# Design review of an antibody Fv against putative RNase MJ0127

The target is putative RNase MJ0127 from Methanocaldococcus jannaschii.

Target sequence: MPKKDVRAFLYDILENMKDIIDFTNDMTFDEFLKDKKTQKAVIRSLEVIGEAVKNLPEDFINKYPQVPWKGMARLRDKLIHHYFGINYEIIWDIVINKVPNDIKEIEEIIKDIEGEDENSI

Starting Fv, numbered sequentially along each chain: VH: QVQLQESGPGLVKPSQTLSLTCSFSGFSATSSGFGIGWIRQPSGKGLEWLAHILRLDSKNYNPSLKSRLTISKDTSKNQVSLKITSVTAADTAVYFCAHMDIITGAFDYWGQGTLVTVSS VL: DIQMTQSTSSLSASVGDRVTITCRASQSIYGDLNWYQQKPGKAVKLLIYYADDLQSGVPSRFSGSGSGTDYTLTISSLQQEDFATYFCQQDNWTTSTFGQGTKLEIK

Folding the sequences together gives this model.
Amino acid sequence: MPKKDVRAFLYDILENMKDIIDFTNDMTFDEFLKDKKTQKAVIRSLEVIGEAVKNLPEDFINKYPQVPWKGMARLRDKLIHHYFGINYEIIWDIVINKVPNDIKEIEEIIKDIEGEDENSI
Amino acid sequence: QVQLQESGPGLVKPSQTLSLTCSFSGFSATSSGFGIGWIRQPSGKGLEWLAHILRLDSKNYNPSLKSRLTISKDTSKNQVSLKITSVTAADTAVYFCAHMDIITGAFDYWGQGTLVTVSS
Amino acid sequence: DIQMTQSTSSLSASVGDRVTITCRASQSIYGDLNWYQQKPGKAVKLLIYYADDLQSGVPSRFSGSGSGTDYTLTISSLQQEDFATYFCQQDNWTTSTFGQGTKLEIK
């Protein structure tokens, strides 16, 4: 798969992760529980992230095992198919305790790929 | 090192309330991703999930037993408790508590279990 | 509510055999399936999570596979310590459901 196609998916992932941080900025868990609009925005962003991950080639996934790619894809499936059963504390734990580190990992991968492109002619 | 230990009354009379305590170490009730579940197993039978509780007090119960179950935690003591009201002989089982990976729902560390017998 | 069915309640095998244990969900569960081993006198042990991810400390002879409604646990070369009861479990973040268990016995 061309690195430009992979890069497009990675930027989609990163943008949606950063959106999640923006949506929940300065929010407490109790505020999140009462804010249906923010809940829906966060869930949609997680779904888009997981869909983008599903488009990544397996050899790319295997090159960067430090990112929980499989977990991201499975999260999307769980969110889409749980009509009335979403546990918002689990969503909150992902937002607060997983997304910030995942942003850092994705940024480093993008830098790695862009360095490789600069060396290609 | 993760450890969990169940404690309970051993014998309970029908119609009474069964109270169980899970004491744990190697992780904290305030830790990111904290989750504890209760599972029971009648003699010679399969595993039956009862309830779970998360760090910020989200609780879920087995729907068939929900009206009789109460799960709670004491963060300062690193303990989780389960109460089952109006017990019958059908509640005779080994009761386990287990640490839960809240994202996968997997119970990655289990206690040894405690037998509770409901008998007249 | 999702029901998990292990159609085989008991299975006989010999040391060295390849063993497959199956689990079926009442609806698609998208790999949200975990496998456990239970032996008398021992704590229950998680083997596999997310259908095919091996838990730390579990021997590589254990593997999981499946998708949709149909999932399998495979032991590639059965060892003496592998005679136990095996359970599958699905979790949907609000409720958990275990299969009935499959007892693996020495032939």
């Amino acid at each position: 798969m061309p690195k430009k196609d992979v890069r497009a998916f990675l930027y989609d992932i990163l943008e949606n992760m950063k959106d999640i941080i923006d949506f929940t900025n300065d929010m407490t868990f109790d505020e999140f529980l009462k804010d249906k609009k923010t809940q829906k925005a966060v869930i949609r962003s997680l779904e888009v992230i997981g869909e983008a991950v599903k488009n990544l080639p397996e050899d790319f996934i295997n090159k960067y095992p430090q990112v929980p790619w499989k977990g991201m894809a499975r999260l999307r499936d769980k969110l889409i198919h749980h009509y009335f059963g979403i546990n918002y504390e689990i969503i909150w734990d992902i937002v607060i305790n997983k997304v910030p580190n995942d942003i850092k990992e994705i940024e480093e991968i993008i830098k790695d790929i862009e360095g490789e492109d600069e060396n290609s002619i | 090192q993760v450890q969990l230990q169940e404690s309970g009354p051993g014998l309970v009379k029908p119609s009474q309330t069964l109270s169980l305590t899970c004491s744990f170490s190697g992780f904290s009730a305030t830790s990111s991703g904290f989750g504890i579940g209760w599972i029971r197993q009648p003699s010679g039978k399969g595993l039956e999930w009862l309830a779970h509780i998360l760090r910020l007090d989200s609780k879920n119960y087995n729907p068939s037993l929900k009206s009789r179950l109460t799960i709670s935690k004491d963060t300062s003591k690193n303990q989780v408790s389960l109460k089952i009201t109006s017990v019958t002989a059908a509640d005779t089982a080994v009761y386990f508590c287990a640490h839960m990976d809240i994202i996968t729902g997997a119970f990655d560390y289990w206690g040894q279990g405690t037998l509770v017998t409901v008998s007249s | 509510d999702i029901q998990m069915t292990q159609s085989t309640s008991s299975l006989s095998a010999s040391v060295g055999d390849r063993v497959t244990i199956t689990c079926r969900a009442s609806q698609s569960i998208y790999g949200d399936l975990n496998w456990y081993q239970q032996k008398p006198g021992k704590a229950v042990k998680l083997l596999i999570y997310y259908a095919d991810d091996l838990q730390s400390g579990v021997p590589s002879r254990f593997s999981g596979s499946g998708s949709g409604t149909d999932y399998t646990l495979t032991i590639s070369s059965l060892q003496q310590e592998d005679f136990a009861t095996y359970f599958c479990q699905q979790d949907n973040w609000t409720t958990s459901t275990f299969g009935q268990g499959t007892k693996l016995e020495i032939k």

Every structure described here, and every gain, loss or lack of change, is a computational estimate rather than a measurement.

1. The first round makes two replacements, heavy-chain S32->R and light-chain Y30->S. Heavy-chain S32 hydrogen-bonds to target D93 and N97, while light-chain Y30 lies against target D77 and H81, with a hydrogen bond to H81 and a backbone one to R74. Predicted affinity falls, and the starting design remains the parent sequence. The arginine keeps target N97 but loses D93, and the new serine trades the tyrosine's contacts for a hydrogen bond to target Y83. Heavy-chain I102 also leaves target I90. A looser hold around target I90 and D93 may be the cost, but neither replacement is tested alone.

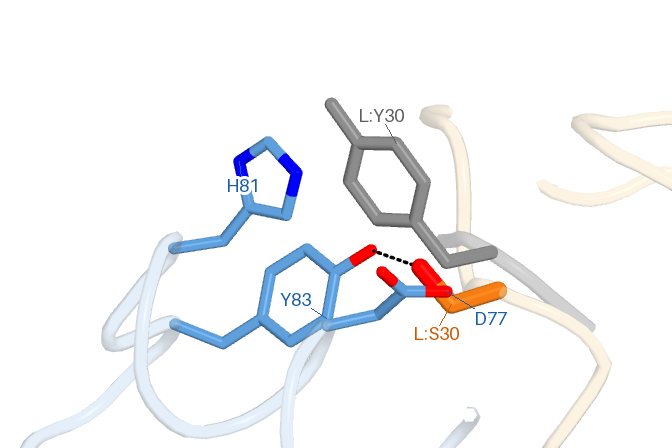
Light-chain Y30->S beside target D77, H81 and Y83, with the old side chain in gray, the new one in orange and target residues in blue. Here and below, any dashes link polar atoms that lie close in one sampled model; the discussion ignores those that don't recur across predictions.

2. This round combines heavy-chain S31->T with light-chain Y30->G, N92->S and W93->F. Heavy-chain S31 has no lasting contact, and light-chain Y30 meets target R74, D77 and H81. In CDR-L3, N92 rests on target H82, and W93 sits among target L75, K78, L79, N87, I90, I91 and I94. The set is predicted to improve binding and becomes the parent sequence. The threonine stays off the target, the glycine only grazes it, and the serine keeps target H82. The phenylalanine contacts target L75, K78, L79, H82, I86 and I90, and the salt bridge to K78 passes from light-chain D32 to light-chain D91. The smaller ring may fit this largely hydrophobic patch better, although the gain belongs to the whole set.

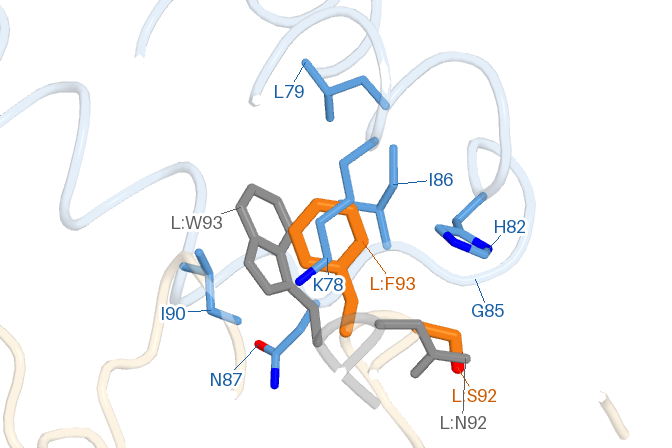
Light-chain W93->F and N92->S with target K78, L79, H82, G85, I86, N87 and I90.

3. Heavy-chain D57->N and light-chain D52->Q each exchange a negative charge for a neutral amide. Heavy-chain D57 hardly reaches target E89, whereas D52 in CDR-L2 forms salt bridges with target K70 and R74. The modelled interaction gets weaker, and both replacements are dropped. The glutamine only brushes target R74, and light-chain D53 turns from target K70 to R74. Since the asparagine remains as marginal as the residue it replaces, the likelier cause is that target K70 loses both acidic partners.

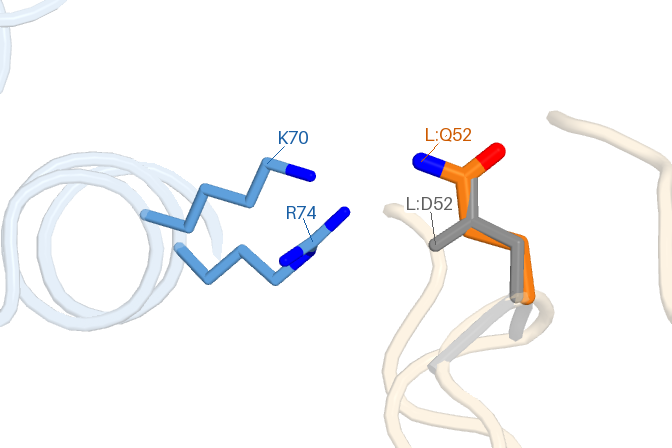
Light-chain D52->Q with target K70 and R74.

4. The replacements are heavy-chain A29->L and G35->S, and light-chain S92->D and F93->W. Neither heavy-chain residue has a regular partner on the target. Light-chain S92 touches target H82, and light-chain F93 fills the patch around target L79 and I90. Predicted affinity decreases, so the parent sequence stands. The aspartate makes only faint contacts, and the tryptophan reaches target I91 but gives up H82 and I86. Light-chain D52 also loses its salt bridge to target K70. The result agrees with a preference for the smaller ring, though the new charge or the leucine could also be responsible.

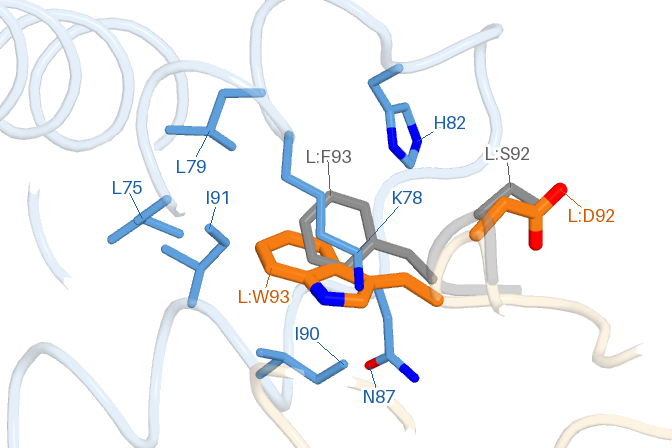
Light-chain F93->W and S92->D with target L75, K78, L79, H82, N87, I90 and I91.

5. Heavy-chain G35->S is now tried alone, at a CDR-H1 position with no persistent target contact. Predicted affinity is essentially unchanged, and the replacement is not kept. The serine also stays clear of the target. Hydrogen bonds appear from heavy-chain S58 to target E89 and from light-chain S28 to target H81, without evident benefit. This replacement by itself is therefore unlikely to explain round 4.

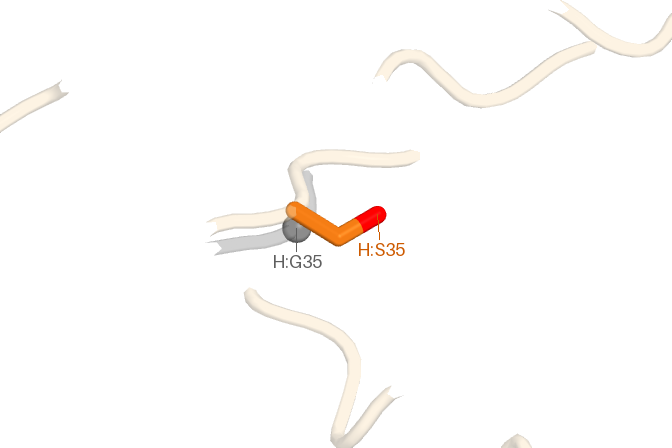
Heavy-chain G35->S, with no target residue near enough to draw.

6. Heavy-chain S32->P is paired with light-chain G30->Y. The serine hydrogen-bonds to target D93 and N97, and the glycine skims target R74, D77 and H81. The modelled interaction is about as strong as before, and the parent sequence is retained. The proline rests on target N97 without either hydrogen bond, and the tyrosine lies against target H81. Heavy-chain I103 loses its backbone hydrogen bond to target K78. Either these contacts matter little, or the added packing offsets the lost bonds.

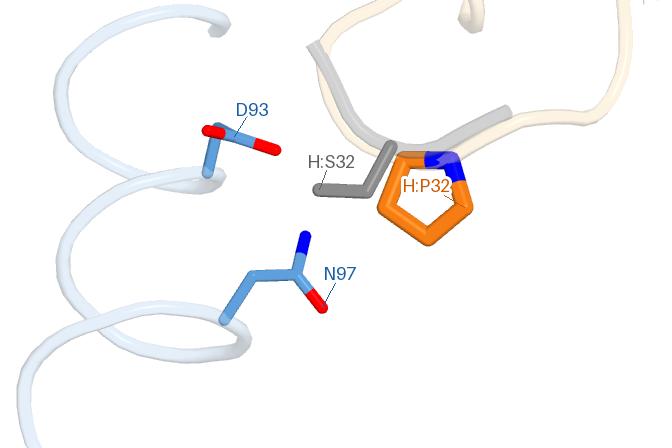
Heavy-chain S32->P with target D93 and N97.

7. Light-chain D91->A replaces the CDR-L3 aspartate that forms a salt bridge with target K78. The predicted effect on binding is neutral, and the aspartate stays. The alanine scarcely meets the lysine, while heavy-chain S58 and N60 gain hydrogen bonds to target E89 and N87, respectively. This salt bridge seems dispensable, perhaps because the attraction only just repays the cost of stripping water from the charges, or because the new bonds compensate.

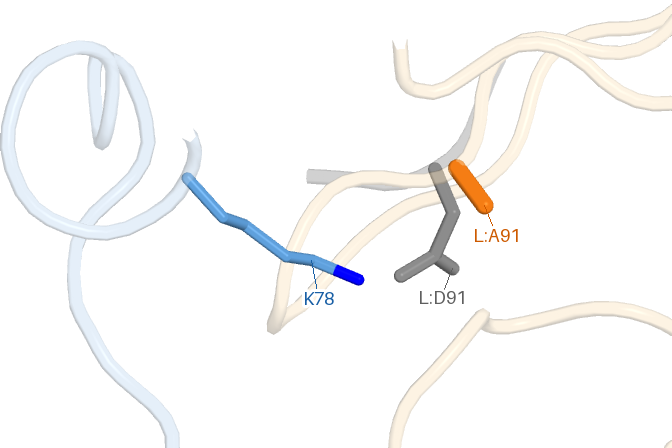
Light-chain D91->A with target K78.

8. Light-chain S92->Y is the sole replacement, at the CDR-L3 position that rests on target H82. Predicted affinity falls sharply, and the tyrosine is rejected. The Fv can no longer be placed reliably on the target, so there are no trustworthy contacts to interpret. A plausible inference is that a large ring cannot fit here without displacing the loop, which also carries light-chain F93.

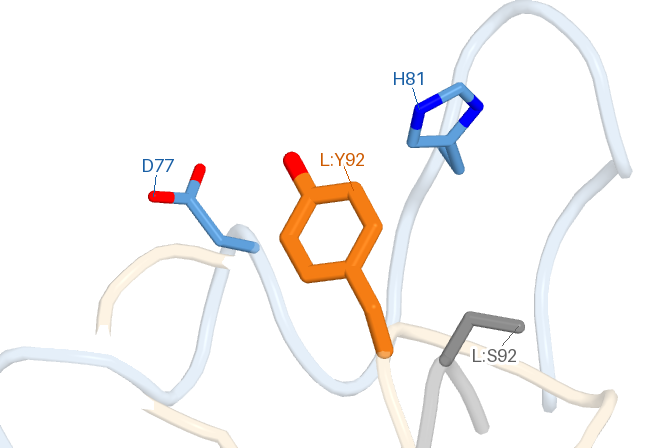
Light-chain S92->Y with target D77 and H81, the old binder superimposed on the new pose.

9. This round makes heavy-chain N60->D and D101->E. N60 in CDR-H2 is only just within reach of target N87, and D101 in CDR-H3 has no stable target contact. The pair is predicted to stabilize the complex and is carried into the parent sequence. The new aspartate hydrogen-bonds to target N87, while the glutamate remains off the target. Heavy-chain S58 gains a hydrogen bond to target E89, and light-chain T94 settles against target I86. A carboxylate is a good acceptor for an asparagine amide, which may explain the gain, but an indirect effect of the glutamate cannot be excluded.

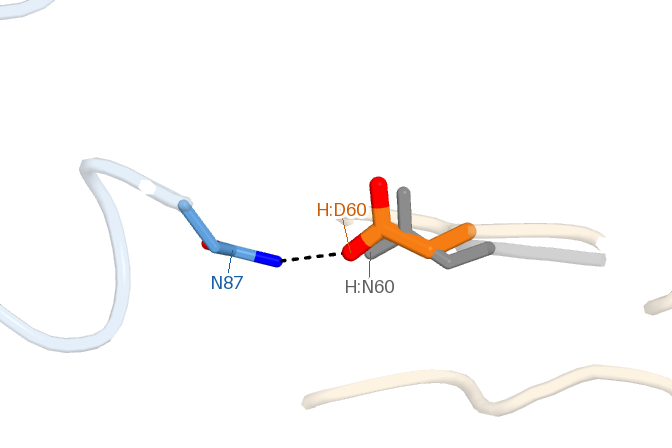
Heavy-chain N60->D with target N87.

10. Next come heavy-chain L56->Y and I102->L. L56 in CDR-H2 contacts target F29 and E89, with a backbone hydrogen bond to the latter, and I102 in CDR-H3 lies across target I90 and D93. The combination is predicted to impair binding and is discarded. Both new residues keep those contacts, and the tyrosine adds target W92. Light-chain Q90 and S92 gain hydrogen bonds to target H82 as light-chain F93 moves off it. These contacts do not readily explain the decline.

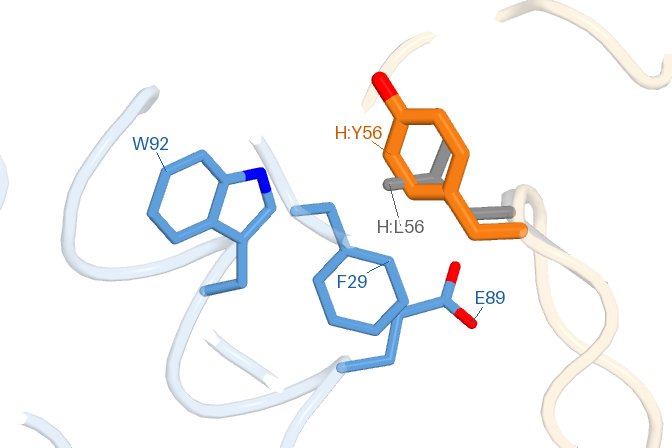
Heavy-chain L56->Y with target F29, E89 and W92.

11. Heavy-chain I102->L returns, this time with light-chain G30->Y. The isoleucine touches target I90 and D93, and the glycine has only glancing contact with target R74, D77 and H81. Predicted affinity holds level, and neither replacement is adopted. The leucine keeps the isoleucine's partners, the tyrosine meets target H81, and light-chain F93 again leaves target H82. Because the leucine is tolerated here, heavy-chain L56->Y becomes the likelier source of the decline in round 10, though it is not isolated.

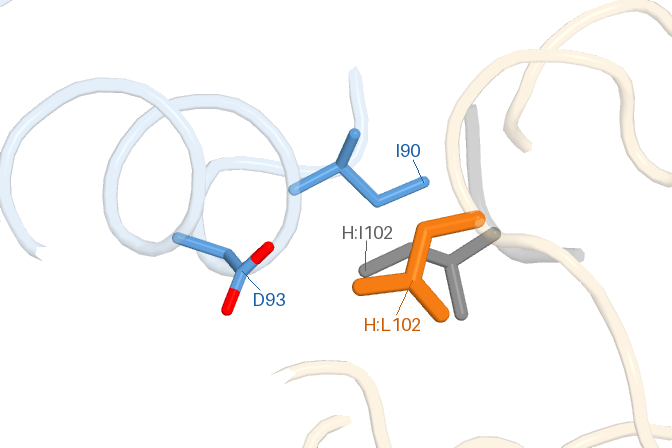
Heavy-chain I102->L with target I90 and D93.

12. Heavy-chain G35->S is tried on the parent sequence that now carries heavy-chain D60 and E101. The glycine still has no consistent target contact. Predicted affinity increases slightly, and the serine is carried forward. It does not engage the target either, and heavy-chain L54 loses contact with target I90, so the interface offers no explanation. A subtle effect on loop shape is possible, but given the neutral result in round 5, any benefit appears small and dependent on the surrounding sequence.

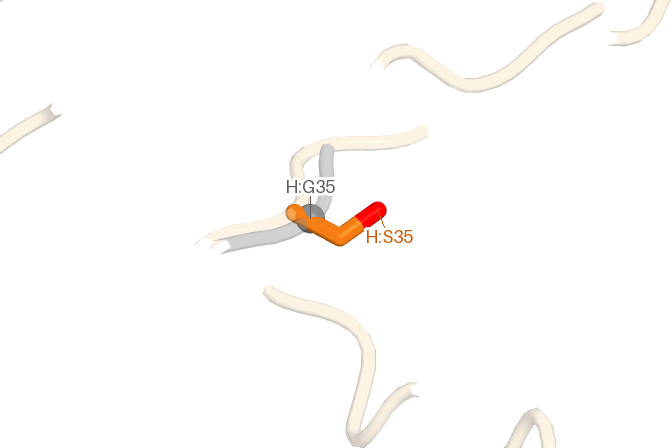
Heavy-chain G35->S, with no target residue close enough to be shown.

13. Heavy-chain I36->V accompanies light-chain G30->Y, D91->A and S92->N. The isoleucine has no regular target partner, and the glycine grazes target D77 and H81. The aspartate pairs with target K78, and the serine touches target H82. The modelled interaction is neither stronger nor weaker, so the parent sequence is unchanged. The valine stays off the target, the tyrosine contacts target H81 and hydrogen-bonds to Y83, and the asparagine keeps target H82. The alanine makes a backbone hydrogen bond to target K78, whose salt bridge passes to light-chain D32. That alternative acid may cushion the loss of the aspartate, and asparagine appears compact enough for its site.

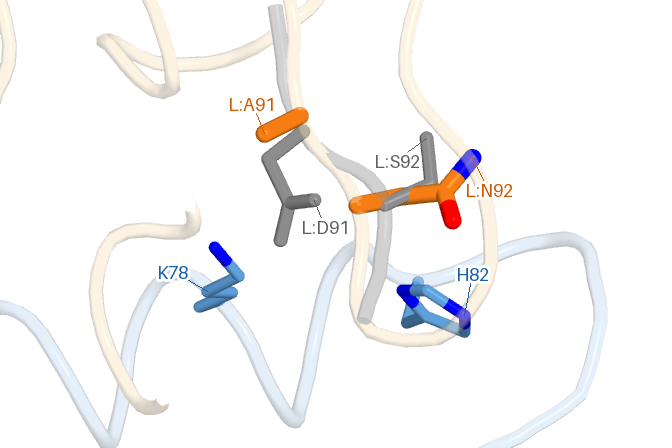
Light-chain S92->N and D91->A with target K78 and H82.

14. Heavy-chain I102->M is combined with light-chain Y50->F. The isoleucine lies on target I90 and D93, and Y50 in CDR-L2 meets target R74 through packing and a backbone hydrogen bond. Predicted affinity shows no clear change, and the pair is not kept. Both new residues preserve those contacts. Heavy-chain L54 regains target I90, while heavy-chain G33 loses its backbone hydrogen bond to target D93. The tyrosine hydroxyl seems unnecessary, and the CDR-H3 site appears to accept various hydrophobic side chains of similar size.

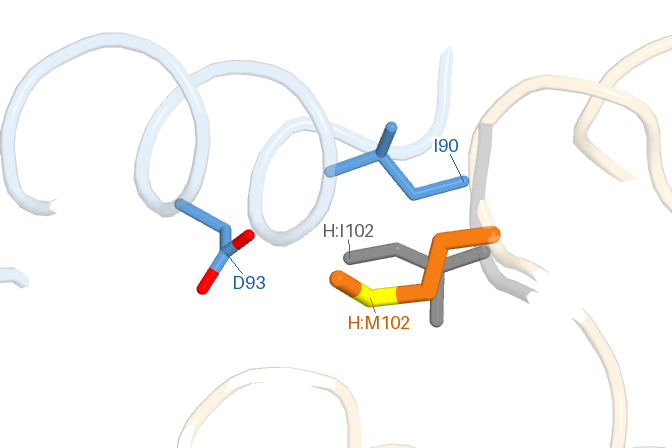
Heavy-chain I102->M with target I90 and D93.

The best design is the parent sequence established in round 12. It carries heavy-chain S31->T, G35->S, N60->D and D101->E, and light-chain Y30->G, N92->S and W93->F. Its predicted binding is far stronger than that of the starting design, and its interface is modelled with confidence.

Final Fv: VH: QVQLQESGPGLVKPSQTLSLTCSFSGFSATTSGFSIGWIRQPSGKGLEWLAHILRLDSKDYNPSLKSRLTISKDTSKNQVSLKITSVTAADTAVYFCAHMEIITGAFDYWGQGTLVTVSS VL: DIQMTQSTSSLSASVGDRVTITCRASQSIGGDLNWYQQKPGKAVKLLIYYADDLQSGVPSRFSGSGSGTDYTLTISSLQQEDFATYFCQQDSFTTSTFGQGTKLEIK

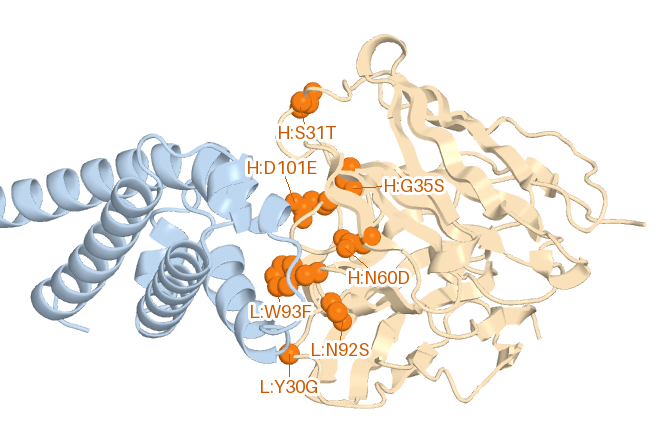
The whole final complex, with the target in pale blue, the binder in pale orange and side chains that differ from the start as orange spheres.

The predictions favor a binder that covers the target's hydrophobic patch at L79, I86 and I90 and supplies polar partners around it. Light-chain position 93 occupies that patch, and designs with phenylalanine fare better than those with tryptophan, although other replacements always accompany the exchange. Light-chain position 92 suits a compact, neutral residue such as serine or asparagine against target H82. Acidic residues at light-chain positions 52 and 53 complement target K70 and R74. On the heavy chain, residues 54 to 58 hold target E89, largely through backbone hydrogen bonds and packing. The favored design has heavy-chain L56 against target F29, heavy-chain D60 bonded to target N87, and medium-sized hydrophobic residues at heavy-chain positions 102 and 103 over target I90 and I94.

The predictions leave room for glycine or tyrosine at light-chain position 30, aspartate or alanine at 91, and tyrosine or phenylalanine at 50. They argue most clearly against a bulky ring at light-chain position 92. Less certainly, because the evidence comes from combined replacements, they also disfavor aspartate at that position, loss of the charge at light-chain D52, arginine at heavy-chain position 32 and tyrosine at heavy-chain position 56.